# Designing an antibody Fv against a stress-response A/B barrel protein

The target is a stress-response A/B barrel domain-containing protein from the Terrabacteria group.

Target sequence: MSGVTHVVLVQWNADGDRSAEADSLAREHLTKIEGVLSVQSGASVSTEGKEGDFDWMLVVEFRDRESLAAYLPHPSHEPVGQFIGAGSQHVVVFDIDQS

Starting Fv, numbered sequentially along each chain: VH: QVQLVQSGAEVKKPGASVKVSCKASGYTFTNFDINWMRQAPGQGLEWMGWIDPEDGDTTYADKFQGRVTFTLDTSISTAYMELSRLRSDDTAVYYCARPLWGIRTIAYWGQGTLVTVSS VL: DVVMTQSPLSLPVTLGQPASISCRSSQSLFDDYGKNNLHWYLQKPGQSPQLLIYLASYRRSGVPDRFSGSGSGTDFTLKISRVEAEDVGVYYCMQDYQPPYTFGQGTKLEIK

The predicted pose of the binder on its target:
Amino acid sequence: MSGVTHVVLVQWNADGDRSAEADSLAREHLTKIEGVLSVQSGASVSTEGKEGDFDWMLVVEFRDRESLAAYLPHPSHEPVGQFIGAGSQHVVVFDIDQS
Amino acid sequence: QVQLVQSGAEVKKPGASVKVSCKASGYTFTNFDINWMRQAPGQGLEWMGWIDPEDGDTTYADKFQGRVTFTLDTSISTAYMELSRLRSDDTAVYYCARPLWGIRTIAYWGQGTLVTVSS
Amino acid sequence: DVVMTQSPLSLPVTLGQPASISCRSSQSLFDDYGKNNLHWYLQKPGQSPQLLIYLASYRRSGVPDRFSGSGSGTDFTLKISRVEAEDVGVYYCMQDYQPPYTFGQGTKLEIK
């Protein structure tokens, strides 16, 4: 059985850094979605300087691909999606199967 | 909050063109497609197409291909729909709309722009 | 094009009673990701459409729980468990399974 790792990188727009609020919303809302196993997020702690202008990362672990497919349309995702849509300048999403 | 504010009503003669604007606020304009719909008086809704504000890519419903153009001005978070060679059956309320995050389901609508085409 | 057929087209309802609206598509709206690409909108008099139910059965945030959607493939139903005066307007089903995206003809709900 193969879980899925869902990674989202966000660059906030000129209105300001919203990482603390995004952390709170992700933790509050995304953990309610069936098939979400864990939610982690935060700013980079890297010293390499390779963040590529991204400010914030979200990592969601899913039980399976069906759970990932149900995630974006789930009503509990809407507050997080609206918040990211309102404040982000760029967003990159990368999903992988867990081995 | 998310708002899509459209330009005001227009009265046009057959053969003219009309350009409707749709100014977005409350979100990052380039994160969401803009869809265009219309509704003739007393009639149902008709999808006209969409534009991706990130790269300017467009899809037009075949019925409007060759007469409609979607454009953008990302510096002012505004989308435009231009319809040319107007005829009386183009009289309708025109709507811009934006989807939910991460799926294509249309969720946020402008207030509509009445375009009247009469001779 | 995918043809969306609603019934009834006119729906007079007594306040507090249930209402049901049917939508049938000319082809299946069920996709390879397991979703039915069918959505329900309410257009109140003088207003823009508002999304009520999406992907057949998800209720949009802020929509009262007396609204529910069901169905799969080609046959879909919107139900209102207890009609209120604010529910008056025209209800549309809509598919975004494939372009051109198409709407049903609309169902006008009114209080009798």

All structures and outcomes here are computed predictions, and none has been checked by experiment.

## CDR-L1, CDR-H1 and CDR-L2

Problem: What does VL K35F, in CDR-L1, do to the starting design?

Solution: Predicted affinity rises, and this design becomes the parent, the base for further mutations. The lysine only grazes target A69, A70 and P73, whereas phenylalanine packs against them. This nonpolar patch probably suits a ring better than a charge.

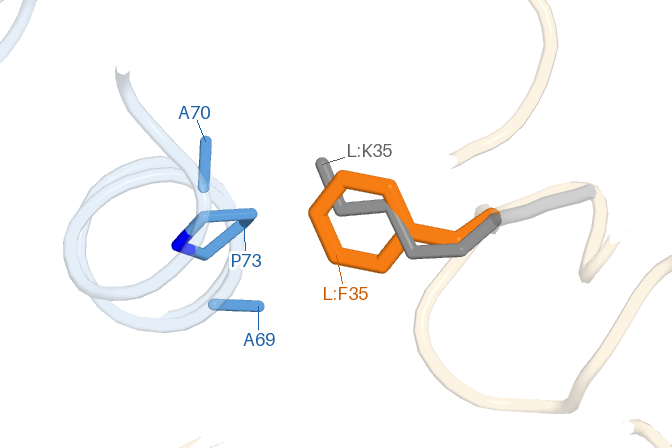
VL K35F beside target A69, A70 and P73, with the old side chain gray, the new one orange and the target residues blue. The close-ups each come from a single predicted structure, whose polar contacts are dashed; the text goes by what most predictions agree on, which may be fewer bonds.

Problem: How does VH Y27T/VL Y58L, in CDR-H1 and CDR-L2, compare with the parent?

Solution: Predicted binding is essentially unchanged, so the parent stays. Either residue at VH 27 only brushes target G85 and A86. VL L58 keeps the tyrosine's packing against target P73 and P75 but not H74, and VL F35 loses target A69. Neither tyrosine appears indispensable in this combination.

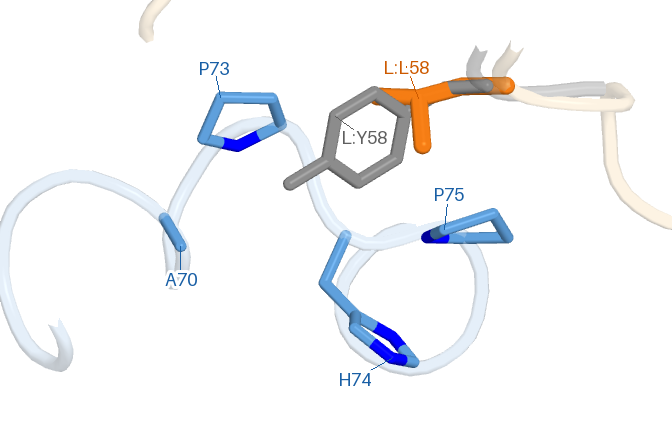
VL Y58L with target A70, P73, H74 and P75.

Problem: What follows from VH T28L, in CDR-H1?

Solution: Predicted affinity falls sharply. The threonine hydrogen-bonds to the backbone of target G85 and S88, while the leucine design cannot be placed reliably on the target. Leucine is bulkier and has no hydroxyl, which may be a poor match for this polar site.

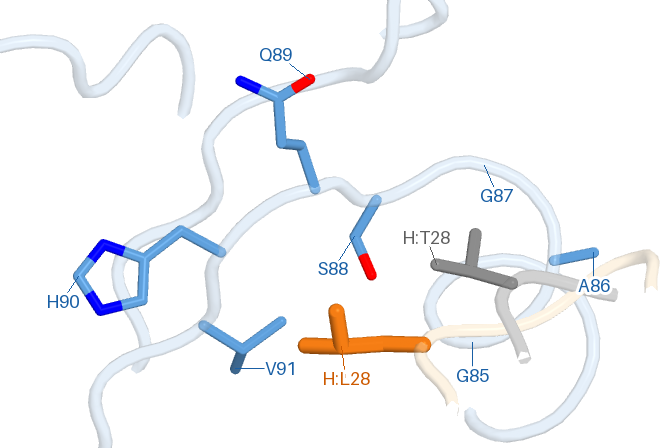
VH T28L alongside the target stretch from G85 to V91.

Problem: How does VH G26S/VL S61F, in CDR-H1 and CDR-L2, fare?

Solution: It is expected to be a stronger binder and becomes the parent. VH 26 stays at the fringe of target A86. At VL 61, serine hardly reaches target E78, but phenylalanine lies against H29, E78 and P79. That added packing is the likelier cause, although this design does not separate the mutations.

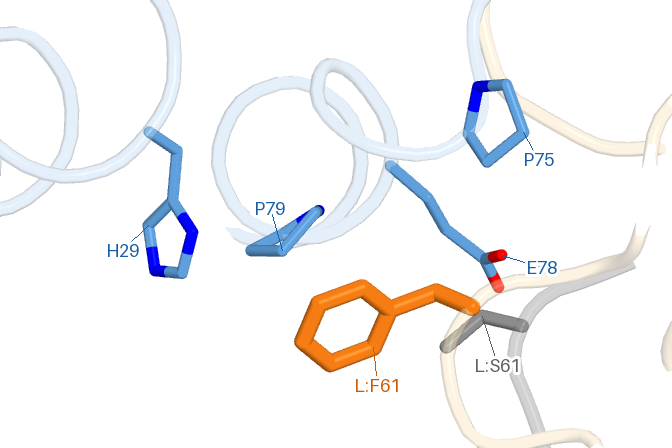
VL S61F with target H29, P75, E78 and P79.

Problem: What is the effect of VL Y58I, in CDR-L2?

Solution: Predicted binding is reduced. Isoleucine, like tyrosine, rests on target P73 and P75. Elsewhere, VH W101 gains target H77, but VL F61 loses target H29 and VH N31 loses its bond to the target S88 backbone. Since leucine is tolerated in the earlier pair, isoleucine's branching near the backbone may be the difficulty.

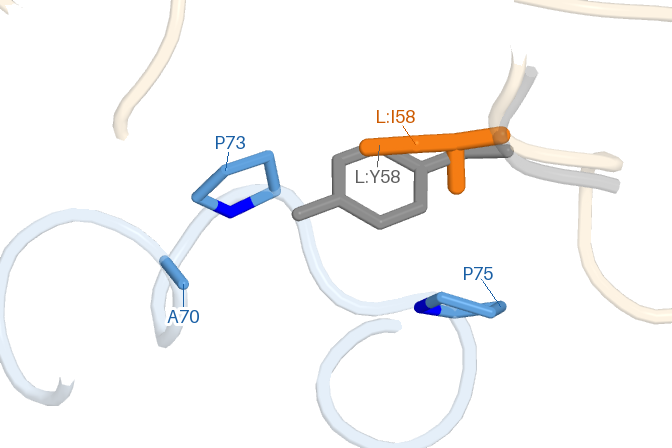
VL Y58I beside target A70, P73 and P75.

Problem: In the same loop, what does VL R60Y do?

Solution: Predicted affinity is far lower. Arginine forms a salt bridge with target E78, and with tyrosine no trustworthy model of the complex emerges. A neutral ring presumably cannot replace the charge pairing.

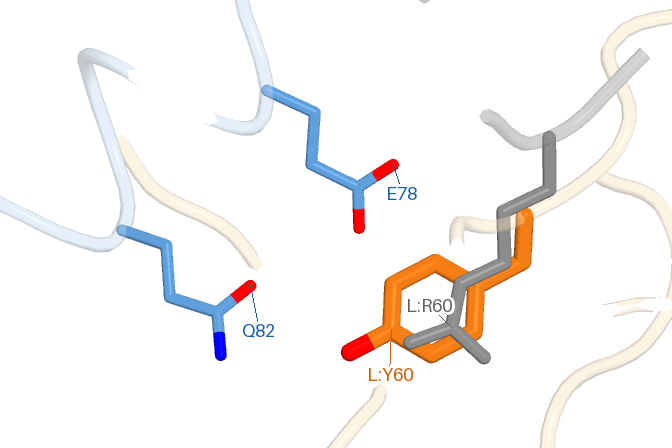
VL R60Y near target E78 and Q82.

## The VH loops and the region around CDR-L2

Problem: How does VH W101F, in CDR-H3, compare?

Solution: It is inferior by the score. Phenylalanine retains the packing against target G81, I84 and G85 but misses the strand residue V91, and VH Y108 loses a hydrogen bond to target E78. The larger tryptophan ring seems necessary to span this surface.

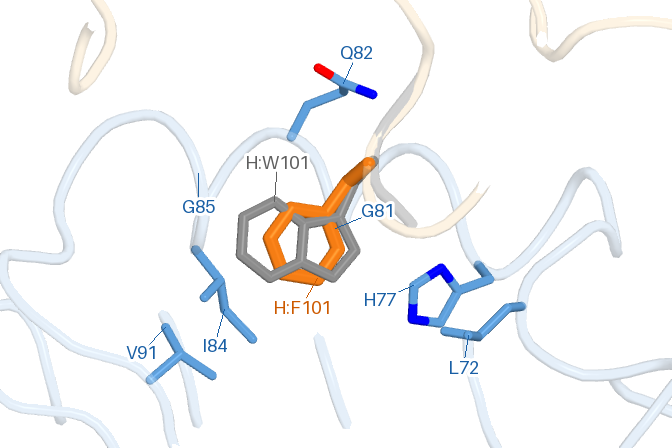
VH W101F with target residues including G81, I84, G85 and V91.

Problem: What happens with VH F32Y/VL Y54R, in CDR-H1 and the VL framework?

Solution: Predicted binding is greatly reduced. In the parent, VH F32 lies on target G85, while VL Y54 packs against target P73 and hydrogen-bonds to its backbone. The mutant has no dependable bound arrangement, and either mutation or both could be responsible.

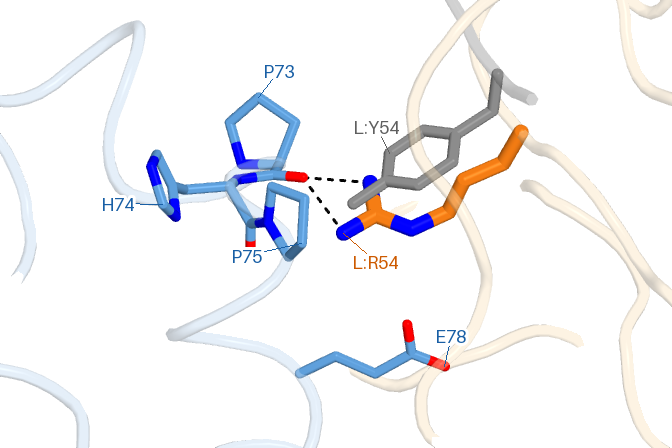
VL Y54R beside target P73, H74, P75 and E78.

Problem: What does VH T28N do in CDR-H1?

Solution: Predicted affinity falls. Asparagine keeps the backbone-to-backbone bond with target G85 but loses threonine's hydrogen bonds to N13 and the backbone of A86 and S88. Nearby, VH N31 loses its bonds to the target backbone and VH Y27 its packing against target A86. Polarity alone is apparently insufficient without threonine's geometry.

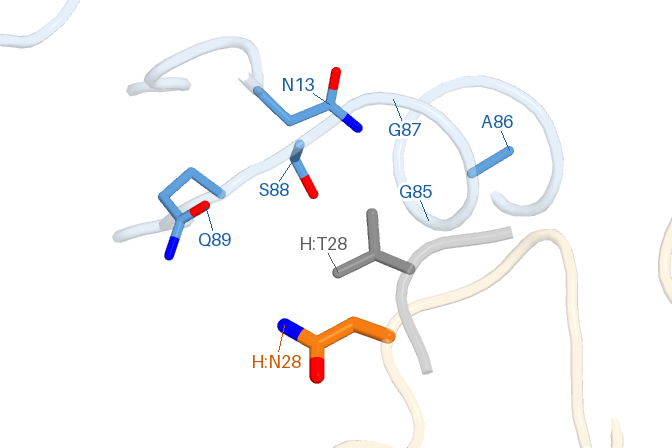
VH T28N with target N13 and G85 to Q89.

Problem: Further along that loop, how does VH N31T fare?

Solution: A weaker binder is expected. Asparagine hydrogen-bonds to target S88 and to the backbone of G85 and S88, whereas threonine makes no lasting contact, perhaps because it is too short. VH T28 also loses target N13, and VH Y27 and F32 lose their packing.

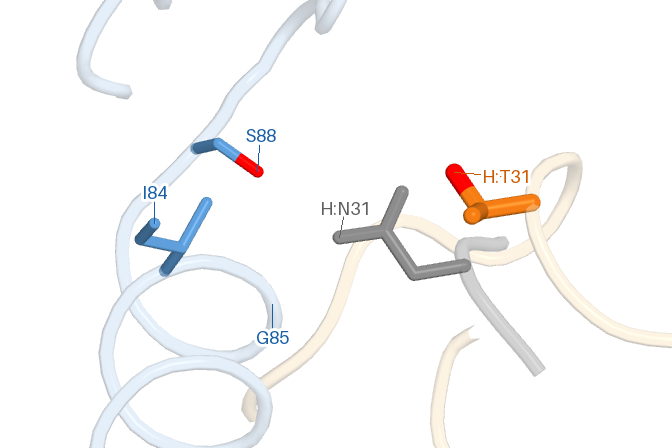
VH N31T next to target I84, G85 and S88.

Problem: What comes of VH R98K, at the base of CDR-H3?

Solution: Predicted affinity stays about level, and the parent is kept. Arginine hydrogen-bonds to target Q82, which lysine only skims, while VL Y58 picks up target H74. The bond may contribute little, or the new packing may offset its loss.

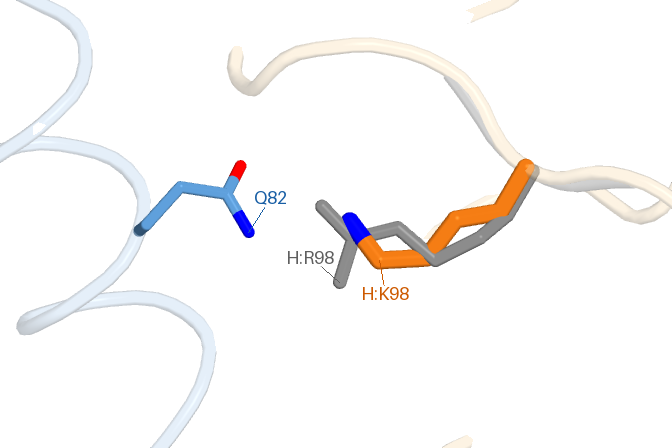
VH R98K with target Q82.

Problem: How does VH T28V/VL Y58G, in CDR-H1 and CDR-L2, compare?

Solution: It is far inferior by the score, and its position on the target is uncertain. Valine mimics threonine's shape but has no hydroxyl to offer around target N13 and S88. Glycine removes the ring that covers target P73 and P75. Both losses could matter, and their shares are unknown.

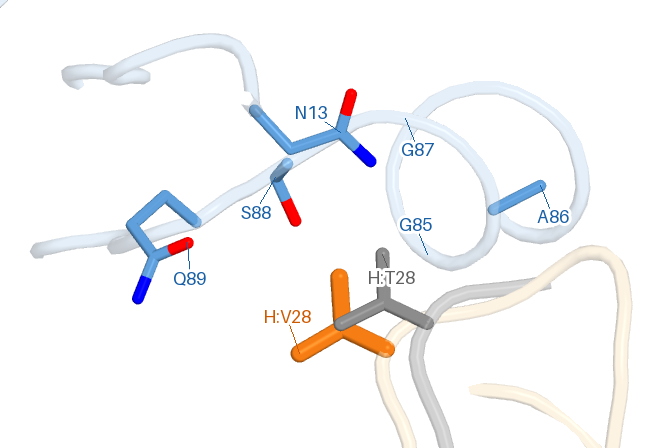
VH T28V beside target N13 and G85 to Q89.

Problem: What is the result of VL R60N, in CDR-L2?

Solution: Predicted affinity falls steeply. The salt bridge to target E78 disappears, and asparagine finds no stable partner. VL Y58 also loses target P73, and VL F61 loses target H29 and E78. Together with VL R60Y, this suggests that the arginine anchors the loop.

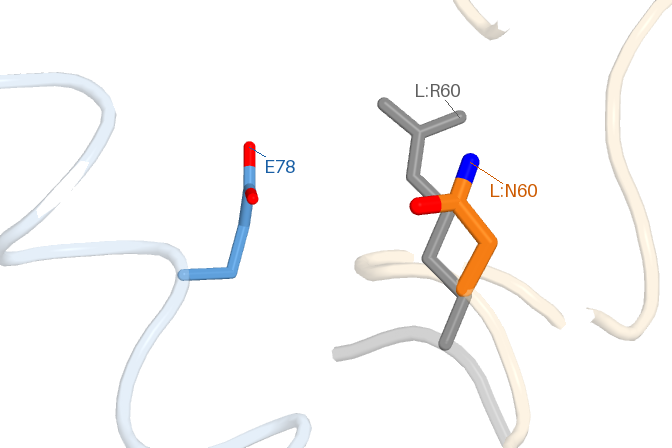
VL R60N with target E78.

Problem: What does VH Y27M do in CDR-H1?

Solution: Predicted binding is improved, making this the parent. Both side chains pack against target A86. The backbone-to-backbone bond of VH T28 moves from target G85 to A86, while VH W101 loses target I84 and VH Y108 loses its bond to target Q82. Flexible methionine may let the loop settle differently, but the contacts do not clearly explain the gain.

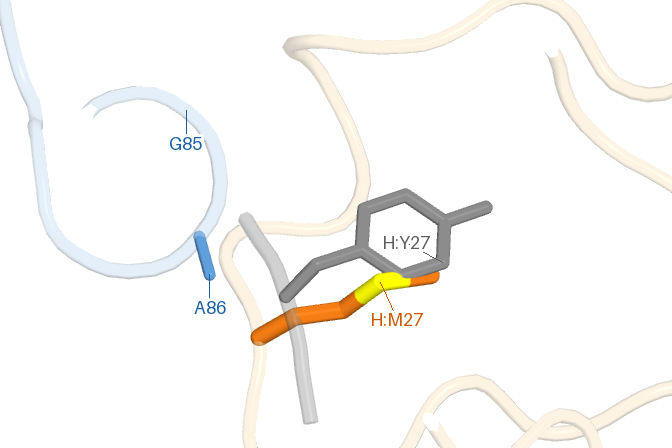
VH Y27M beside target G85 and A86.

## The VL loops and CDR-H3

Problem: How does VL F61N, in CDR-L2, fare?

Solution: It is expected to be a much weaker binder. Phenylalanine sits against target H29 and P79, whereas asparagine only brushes P75, E78 and P79. This single mutation supports the idea that the ring drives the earlier gain from VH G26S/VL S61F.

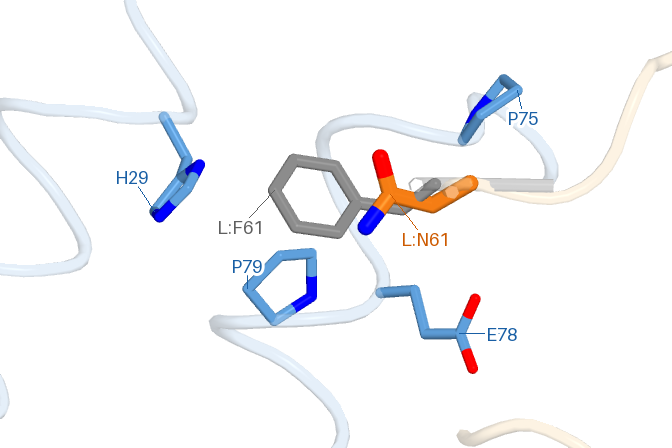
VL F61N with target H29, P75, E78 and P79.

Problem: What happens with VL F35Y/F61S, in CDR-L1 and CDR-L2?

Solution: Predicted affinity is much lower. VL Y35 keeps target P73 and adds a hydrogen bond to the A69 backbone. VL S61 gives up the packing against target H29 and P79, and VL R60 no longer packs against target E78. Given VL F61N, the missing ring is the likely cause, though the tyrosine's own effect is unknown.

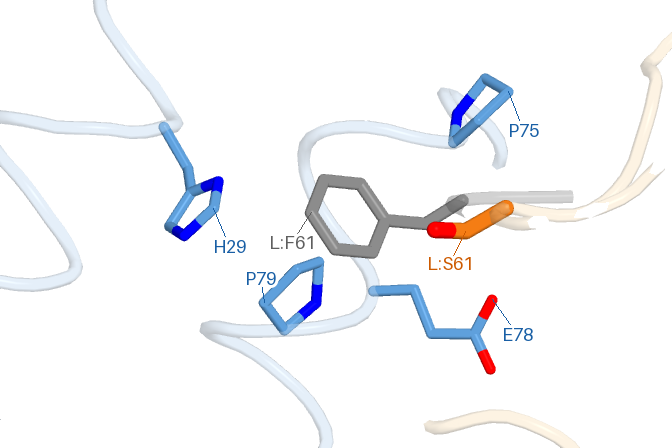
VL F61S beside target H29, P75, E78 and P79.

Problem: What is the effect of VH I103F, in CDR-H3?

Solution: Predicted binding is sharply reduced. Isoleucine rests on target P73, and phenylalanine reaches L72 as well. VH F32, L100 and W101 also gain contacts, but VH Y108 loses its hydrogen bond to target E78 and its packing against Q82. The larger ring may shift the loop at a cost that the new contacts do not repay.

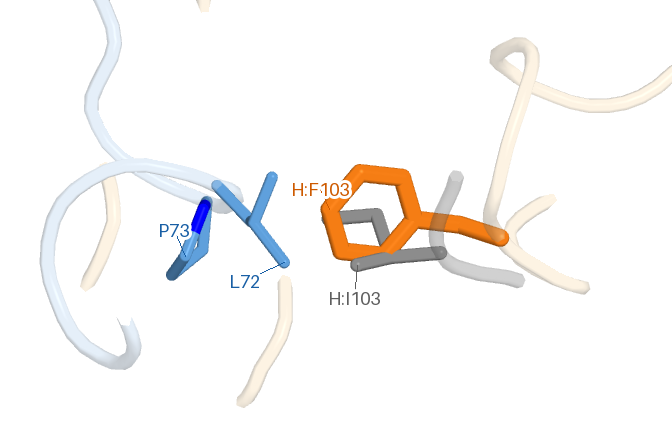
VH I103F with target L72 and P73.

## The whole interface

The best design overall carries VH G26S/Y27M and VL K35F/S61F. Its predicted affinity is far higher than that of the start, and its interface is modelled with confidence.

Final Fv: VH: QVQLVQSGAEVKKPGASVKVSCKASSMTFTNFDINWMRQAPGQGLEWMGWIDPEDGDTTYADKFQGRVTFTLDTSISTAYMELSRLRSDDTAVYYCARPLWGIRTIAYWGQGTLVTVSS VL: DVVMTQSPLSLPVTLGQPASISCRSSQSLFDDYGFNNLHWYLQKPGQSPQLLIYLASYRRFGVPDRFSGSGSGTDFTLKISRVEAEDVGVYYCMQDYQPPYTFGQGTKLEIK

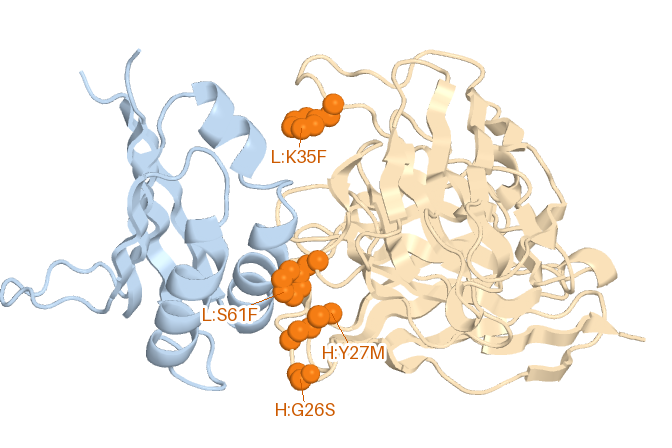
The final complex, with the target pale blue, the binder pale orange and the side chains that differ from the start as orange spheres.

The predictions favor nonpolar cover over the target's prolines. Phenylalanine at VL 35 joins VL Y54, L55 and Y58 and VH I103 around target P73, while phenylalanine at VL 61 covers target H29 and P79. Next to that ring, they favor arginine at VL 60 to pair with target E78.

Around target G85 to S88, they favor precise hydrogen bonding from threonine at VH 28 and asparagine at VH 31, with methionine at VH 27 against target A86 and tryptophan at VH 101 reaching target V91.

They argue against replacing VH T28 or N31, removing the charge at VL 60, placing a small polar residue at VL 61 or isoleucine at VL 58, shrinking VH W101, or enlarging VH I103 to phenylalanine.